Changes to a minibinder against Pseudomonas acyl carrier protein

The target is acyl carrier protein from Pseudomonas.

Target sequence: MIMETLEQRVKRVVASELAVDLAQIGNQDSFVGNLGADSLARVELVTALETEFELTIPDDQADSLQTVQQVIDYLRQASEQAVPA

Starting minibinder sequence: SREIEAEFLRTLAKILWYRSLLRASRGEEFERWRRIFYRLHRLYEEYAEEIERILRGQRLSPRERRDYEQMLAYTRILLEVLEEIIREIEAQ

The two are predicted to dock like this:
């Protein structure tokens, strides 16, 4: 069974929400400057990411997530904060 | 300008379409729309505040000033619509 990487999952959600070609998404692409997101699209994207990853992103954190890589880093860090047993 | 008006009308149409989806939703789908509308309201509040700062603090040509004033007027209309939608949500 082949599993999606974190990067692949993030890019799939971004491609779907912004209606861009998955293959054309670079990690350093900004949602506004490179991928053409307006304010509505950014809100939809944040909410879609919360749905995909089953988490809540506080508004102040969501505001700082301006690139694909920043989303990846945030989600990786969030998984590393899991409480040890 | 006509470009600013066209962008406003597209945005308004999207928000009203989202309102129809909210009204058709229940449970988890409804909660997703509720979060979307609260976020949209906050973002347009911030956008209005930014335009207000530009109008107060920058030297603008007469054309630039008219455009920012138009953008602000439309943003305030969008906020009124979003606030009505939020009141509808909160009455649930």
């Amino acid at each position: 069974m082949i599993m999606e990487t974190l990067e692949q999952r993030v890019k799939r959600v971004v491609a779907s929400e912004l209606a861009v070609d998955l293959a054309q998404i670079g990690n350093q692409d900004s949602f506004v400057g490179n991928l053409g997101a307006d304010s509505l699209a950014r809100v939809e994207l944040v909410t879609a990411l919360e749905t995909e990853f089953e988490l809540t992103i506080p508004d102040d954190q969501a505001d700082s997530l301006q690139t694909v890589q920043q989303v990846i880093d945030y989600l990786r860090q969030a998984s590393e904060q899991a409480v040890p047993a | 300008s006509r470009e600013i008006e066209a962008e406003f009308l597209r945005t308004l149409a999207k928000i009203l379409w989202y309102r129809s989806l909210l009204r058709a939703s229940r449970g988890e789908e409804f909660e997703r729309w509720r979060r979307i509308f609260y976020r949209l309201h906050r973002l347009y509040e911030e956008y209005a505040e930014e335009i207000e700062r530009i109008l107060r603090g920058q030297r603008l040509s007469p054309r630039e000033r008219r455009d920012y004033e138009q953008m602000l007027a439309y943003t305030r209309i969008l906020l009124e619509v979003l606030e009505e939608i939020i009141r509808e949500i909160e009455a649930q």

Every structure and outcome described here is a computed prediction, and none has been checked by experiment.

What happens when Y44L replaces a tyrosine with leucine on the binder's second helix? Predicted affinity stays about the same. The binder cannot be placed reliably on the target with either residue, so there are no trustworthy contacts to compare. The starting sequence remains the baseline, meaning the best design so far, on which each round builds and against which it is judged.

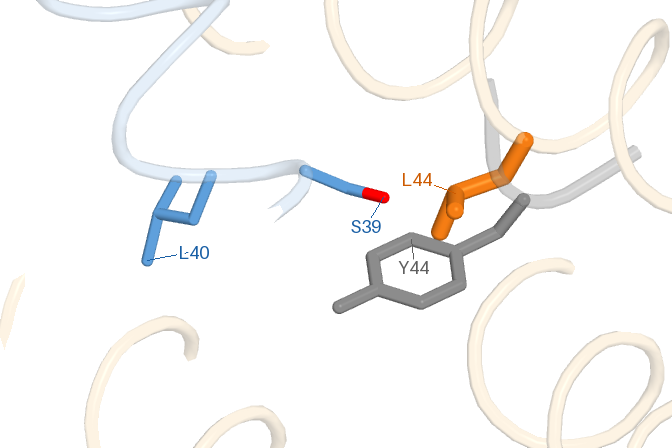
Y44L is shown with target S39 and L40, with the old side chain in gray, the new one in orange and target residues in blue. Here and below, any dashes link polar atoms that lie close in one sampled model; only those that persist from model to model count as bonds in the text.

Does it matter if E46D shortens an acidic side chain on the same helix? Predicted binding is essentially unchanged. Aspartate keeps the negative charge of glutamate with less reach, and the binder's position on the target is still uncertain. The change is set aside.

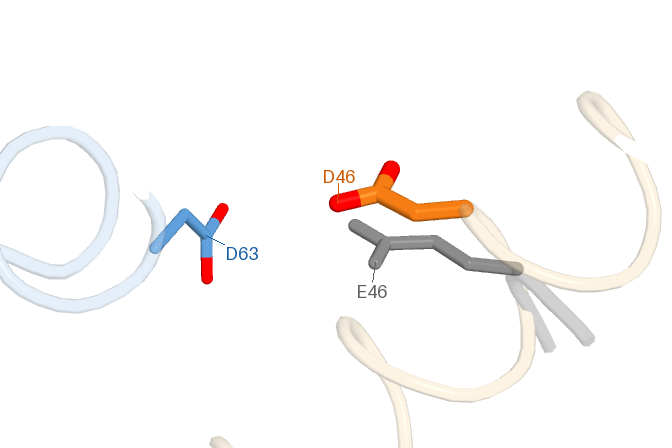
The binder change E46D is shown with target D63.

What about I36P, which puts a proline into the second helix? Predicted affinity rises sharply. The binder now has a well-defined placement, with its P36 lightly brushing target V43 and T47. Such faint contact does not explain so large a gain. Proline lacks a backbone NH and often bends or disrupts a helix, so a change in local shape may be involved, but that is an inference. I36P enters the baseline.

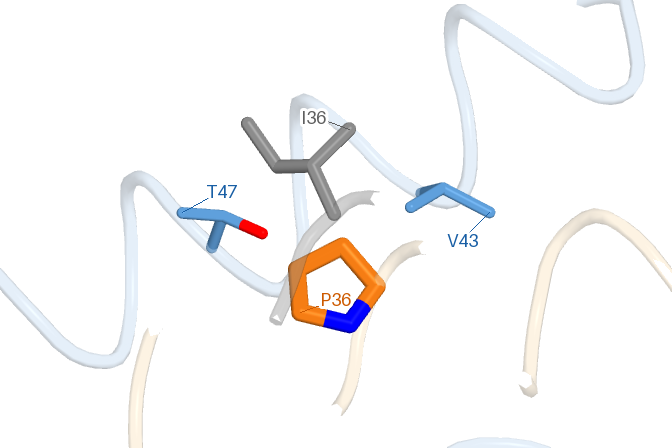
I36P appears alongside target V43 and T47.

How does the complex respond when K14G removes a side chain from the binder's first helix? Predicted binding is weaker. The lysine lays its hydrocarbon stem against target L40 and uses its charged tip for a salt bridge with target E44, whereas glycine only grazes that leucine. Binder Y18 also loses its hydrogen bond to target E44. Binder P36 settles more closely against target V43, but this apparently does not make up for the losses, and K14 stays.

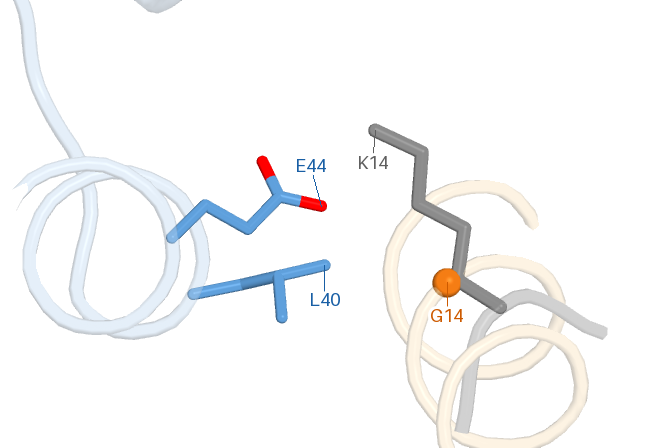
K14G is drawn with target L40 and E44.

What follows from R32M, which trades a charged side chain on the second helix for a neutral one? Predicted affinity holds steady. The arginine only skims target E50, L55 and T56, and methionine finds no lasting contact. Nearby, binder R35 gives up a hydrogen bond to the backbone of target I57 and a salt bridge with target D59, which suggests that those links from R35 contribute little. The baseline keeps R32.

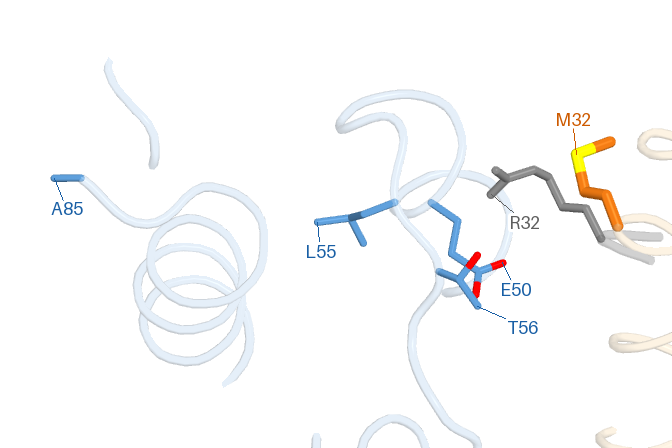
R32M is shown with target E50, L55, T56 and A85.

And what if Y47D exchanges an aromatic ring for a short acid farther along the second helix? The change is predicted to stabilize the complex greatly. The tyrosine has no consistent partner on the target, while aspartate forms a hydrogen bond with target S39. Binder L43 also comes to rest against target R42. A carboxylate is a good acceptor for a serine hydroxyl, and the new bond plausibly helps seat this stretch of helix. Y47D is carried forward along with I36P.

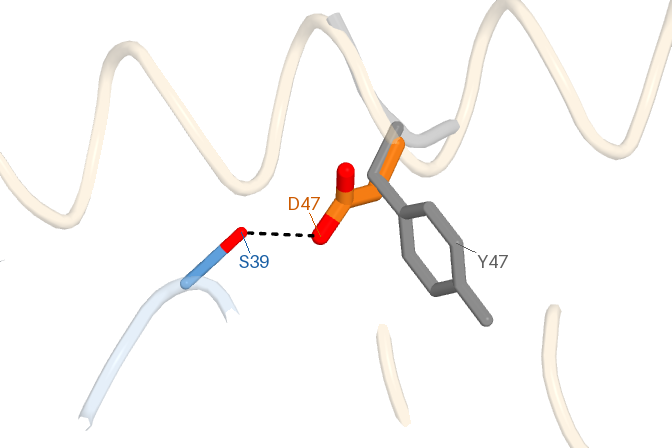
Y47D is pictured with target S39.

What does P36F do, putting phenylalanine where the baseline has proline? Predicted binding is stronger. Where proline merely brushes the surface, the ring lies against target L40, V43, E44 and T47. Binder R35 gains contact with target T56 and binder R39 with target V43, although binder L40 loses its contact with target S39. The broad nonpolar ring probably covers this face of the target helix more fully, and removing proline may also ease the binder's own helix. The baseline now carries F36 and D47.

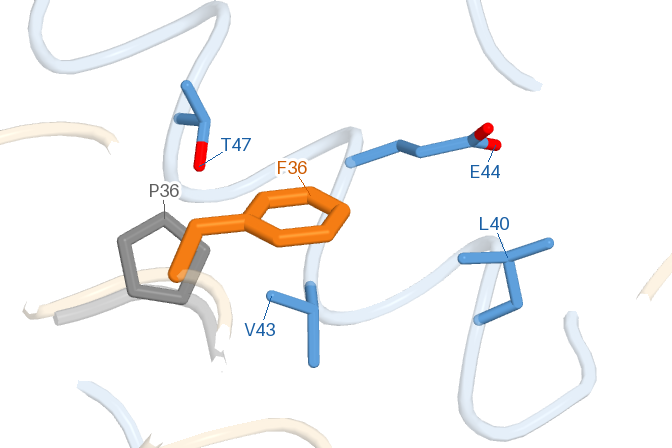
P36F appears with target L40, V43, E44 and T47.

One turn along that helix, how does L40R fare? Predicted affinity falls steeply. In the baseline, binder L40 nestles against target L40 and V43, but with arginine in its place the binder no longer has a reliable placement at all. The likely difficulty is that a long, charged side chain suits neither the space nor the chemistry of this hydrophobic patch. The leucine is retained.

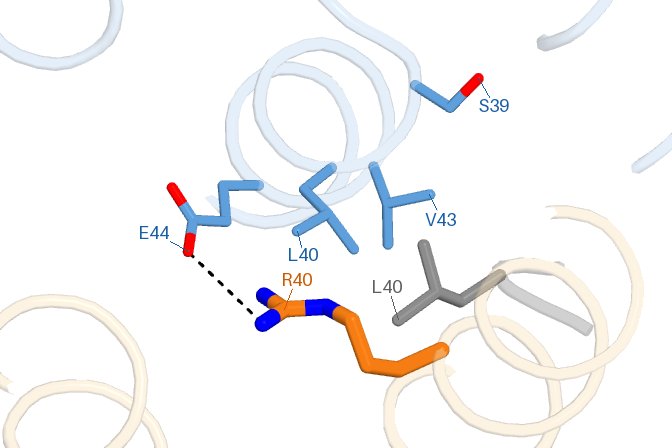
The binder change L40R is shown with target S39, L40, V43 and E44.

What is the effect of D47L, which replaces the binder's aspartate with a nonpolar residue of similar shape? It is predicted to destabilize the complex. The leucine side chain cannot form a hydrogen bond and makes only glancing contact with target S39. Since both tyrosine and leucine fare worse than aspartate, this position seems to reward a short, well-placed hydrogen bond acceptor. D47 stays in the baseline.

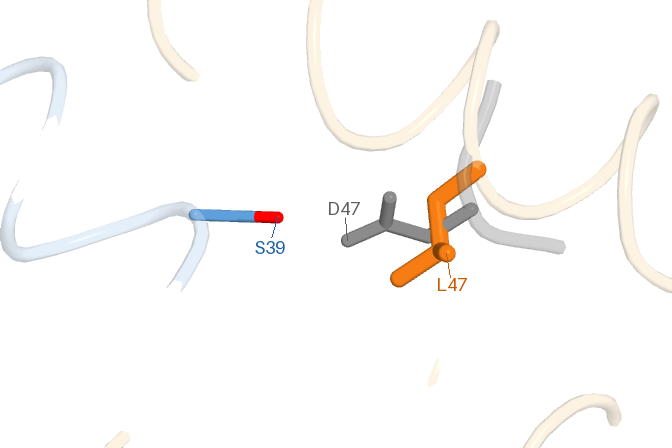
D47L is drawn with target S39.

Does R35T, a switch to a small polar residue on the second helix, make a difference? There is little change in predicted affinity. The arginine forms a salt bridge with target E50 and leans on target T56, while threonine keeps no regular contact. Binder R39 also pairs with target E50, which may be why the bridge from R35 is dispensable. With no clear gain, the baseline stands.

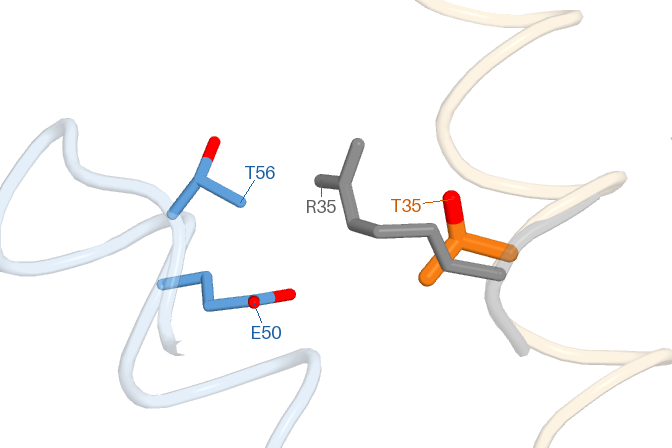
R35T is shown with target E50 and T56.

On the first helix, what comes of E7Y? Predicted binding is about as strong as before. The glutamate sits close to target D38, one negative charge beside another, whereas tyrosine rests against that aspartate and forms a hydrogen bond with it. The exchange looks favorable, so the contacts do not account for the flat outcome. The change is not carried forward.

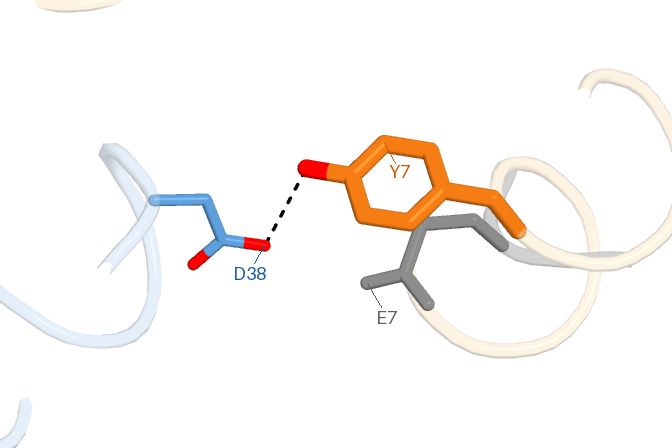
E7Y is pictured with target D38.

What if L40F makes the binder's leucine on the second helix aromatic? Predicted binding is much weaker. Phenylalanine meets the same partners, target L40 and V43, but binder L43 loses its contact with target R42. One reading is that the larger ring props the helices apart and spoils the neighboring fit. Taken with L40R, this round suggests that size and shape matter here and that being hydrophobic is not enough. Leucine remains.

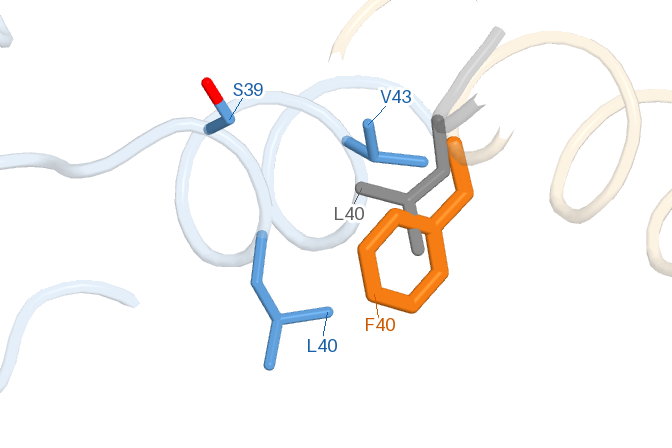
The binder change L40F appears with target S39, L40 and V43.

How does W17Y, one aromatic residue for another on the first helix, affect the complex? Its predicted stability hardly moves. Neither tryptophan nor tyrosine stays in touch with the target, so the change has no direct interaction to gain or lose. The baseline keeps W17.

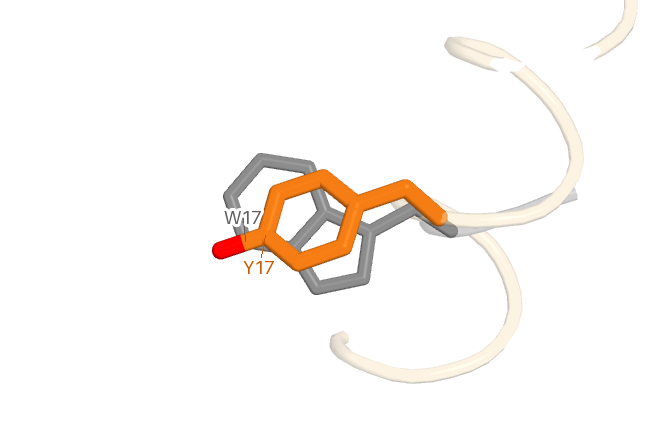
W17Y is shown with no target residue close enough to be drawn.

What happens when R39V puts a short, branched side chain on the second helix? Predicted affinity falls. The arginine lies against target V43, forms salt bridges with target E50 and D59, and donates a hydrogen bond to the backbone of target I57. Valine preserves only the V43 contact. Binder R35 leaves target T56 and takes over the links to I57 and D59, while binder R42 loses its bridge to target D59 and binder L43 parts from target R42. The rearrangement apparently cannot replace an arginine that reaches both the target's helix and its adjoining loop, and R39 is kept.

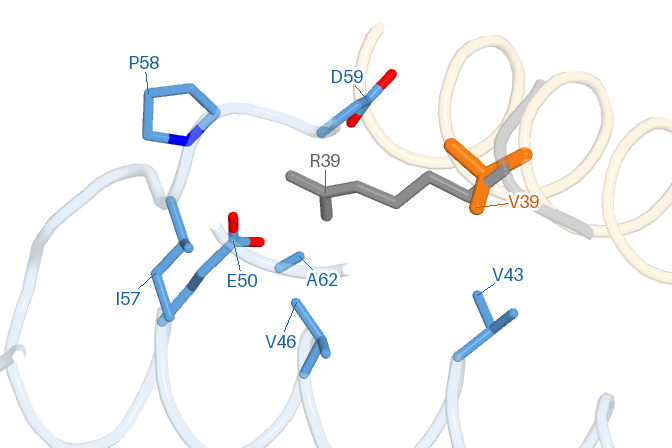
R39V is drawn with target V43, V46, E50, I57, P58, D59 and A62.

Back on the first helix, where does Y18L lead? It leads to weaker predicted binding. The tyrosine sits against target E44 and forms a hydrogen bond with it, whereas leucine has no hydroxyl and only grazes target L40 and E44. The contact between binder L43 and target R42 disappears too. As in the K14G round, taking a polar partner away from target E44 appears to be costly. Y18 stays.

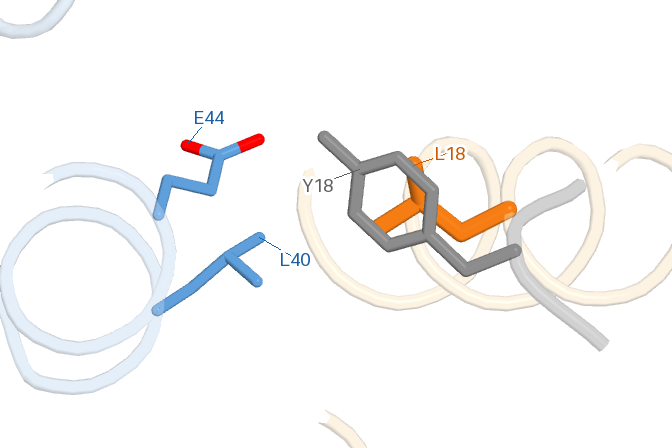
Y18L is shown with target L40 and E44.

How much does R42H, on the binder's second helix, alter things? Predicted affinity is roughly level with the baseline. The arginine touches target D59 and forms salt bridges with both it and target D63, while histidine has no persistent contact. Salt bridges exposed to water often bring little net benefit, which could be the case here. The change is left out.

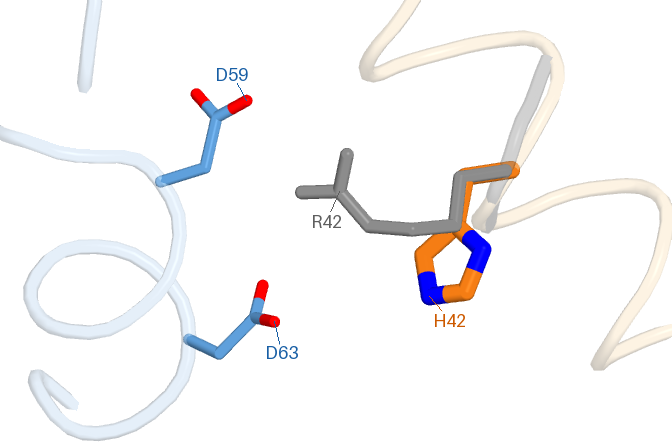
The binder change R42H appears with target D59 and D63.

And what of R42Y, a tyrosine at the same binder position? This is predicted to leave the complex about as stable as it was. Both salt bridges give way to a faint contact with target D63, and binder E7 no longer sits close to the like charge of target D38. That relief might offset some loss, but histidine fares similarly without it, so the simpler inference is that these bridges matter little. The baseline is unchanged.

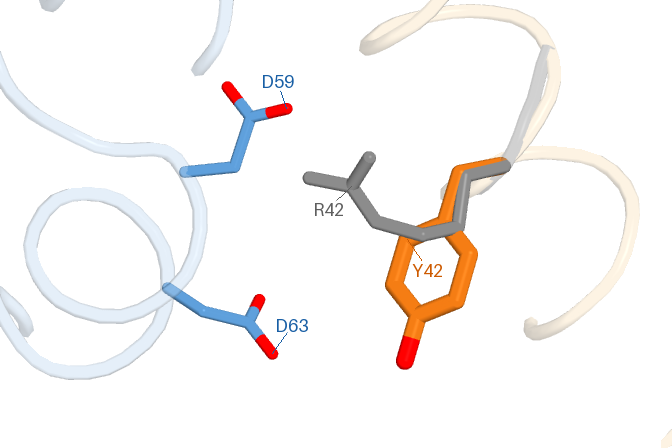
The binder change R42Y is pictured with target D59 and D63.

What does R35F bring, with an aromatic ring replacing this arginine on the second helix? Predicted affinity drops. The salt bridge with target E50 and the contact with target T56 vanish, and phenylalanine makes no stable contact of its own. Yet threonine loses the same interactions without a penalty, so their loss does not explain the result. A bulky hydrophobic ring left without a partner may itself be unfavorable. R35 is retained.

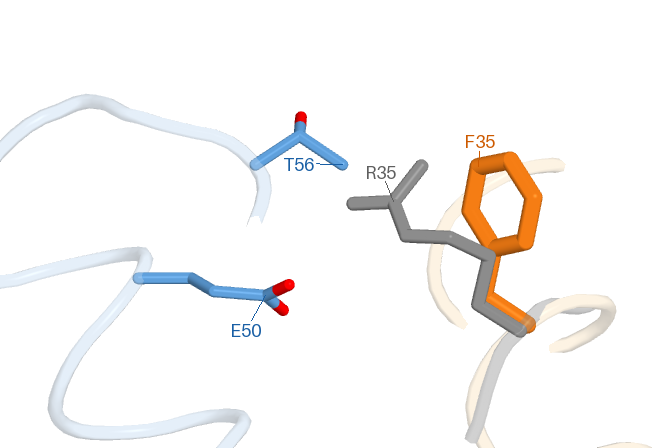
R35F is shown with target E50 and T56.

The best design overall is the baseline reached in the P36F round. It differs from the start by I36F/Y47D, has a confidently modelled interface and is predicted to bind far more strongly.

Final sequence: SREIEAEFLRTLAKILWYRSLLRASRGEEFERWRRFFYRLHRLYEEDAEEIERILRGQRLSPRERRDYEQMLAYTRILLEVLEEIIREIEAQ

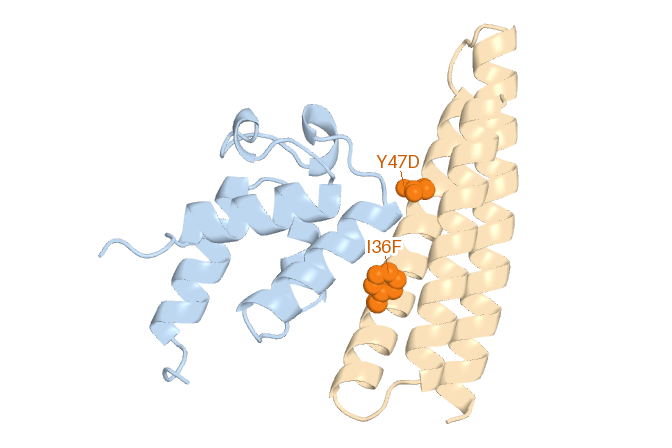
The whole final complex is shown with the target in pale blue, the binder in pale orange and the side chains that differ from the start as orange spheres.

So what does this target want from a binder? The predictions favor a helix that fits closely over target L40, V43 and T47. At binder position 36, phenylalanine does best, ahead of proline and well ahead of isoleucine. At binder position 40, they favor leucine, and both a bulkier ring and a long, charged side chain carry a heavy penalty. Binder L43 extends this surface over target S39, R42 and V43, although no round tests it directly.

Around that core, the predictions favor specific polar partners: binder D47 to accept a hydrogen bond from target S39, binder K14 and Y18 to offer a positive charge and a hydroxyl to target E44, and the long arginine at binder position 39 to reach target E50, D59 and the I57 backbone. Replacements that strip away these polar groups are best avoided, since each one tried weakens predicted binding. Binder positions 7, 17, 32 and 42 tolerate the changes tried, and position 35 accepts threonine but not phenylalanine. The predictions therefore allow some freedom in the outlying salt bridges, provided the fitted hydrophobic core and its polar anchors stay in place.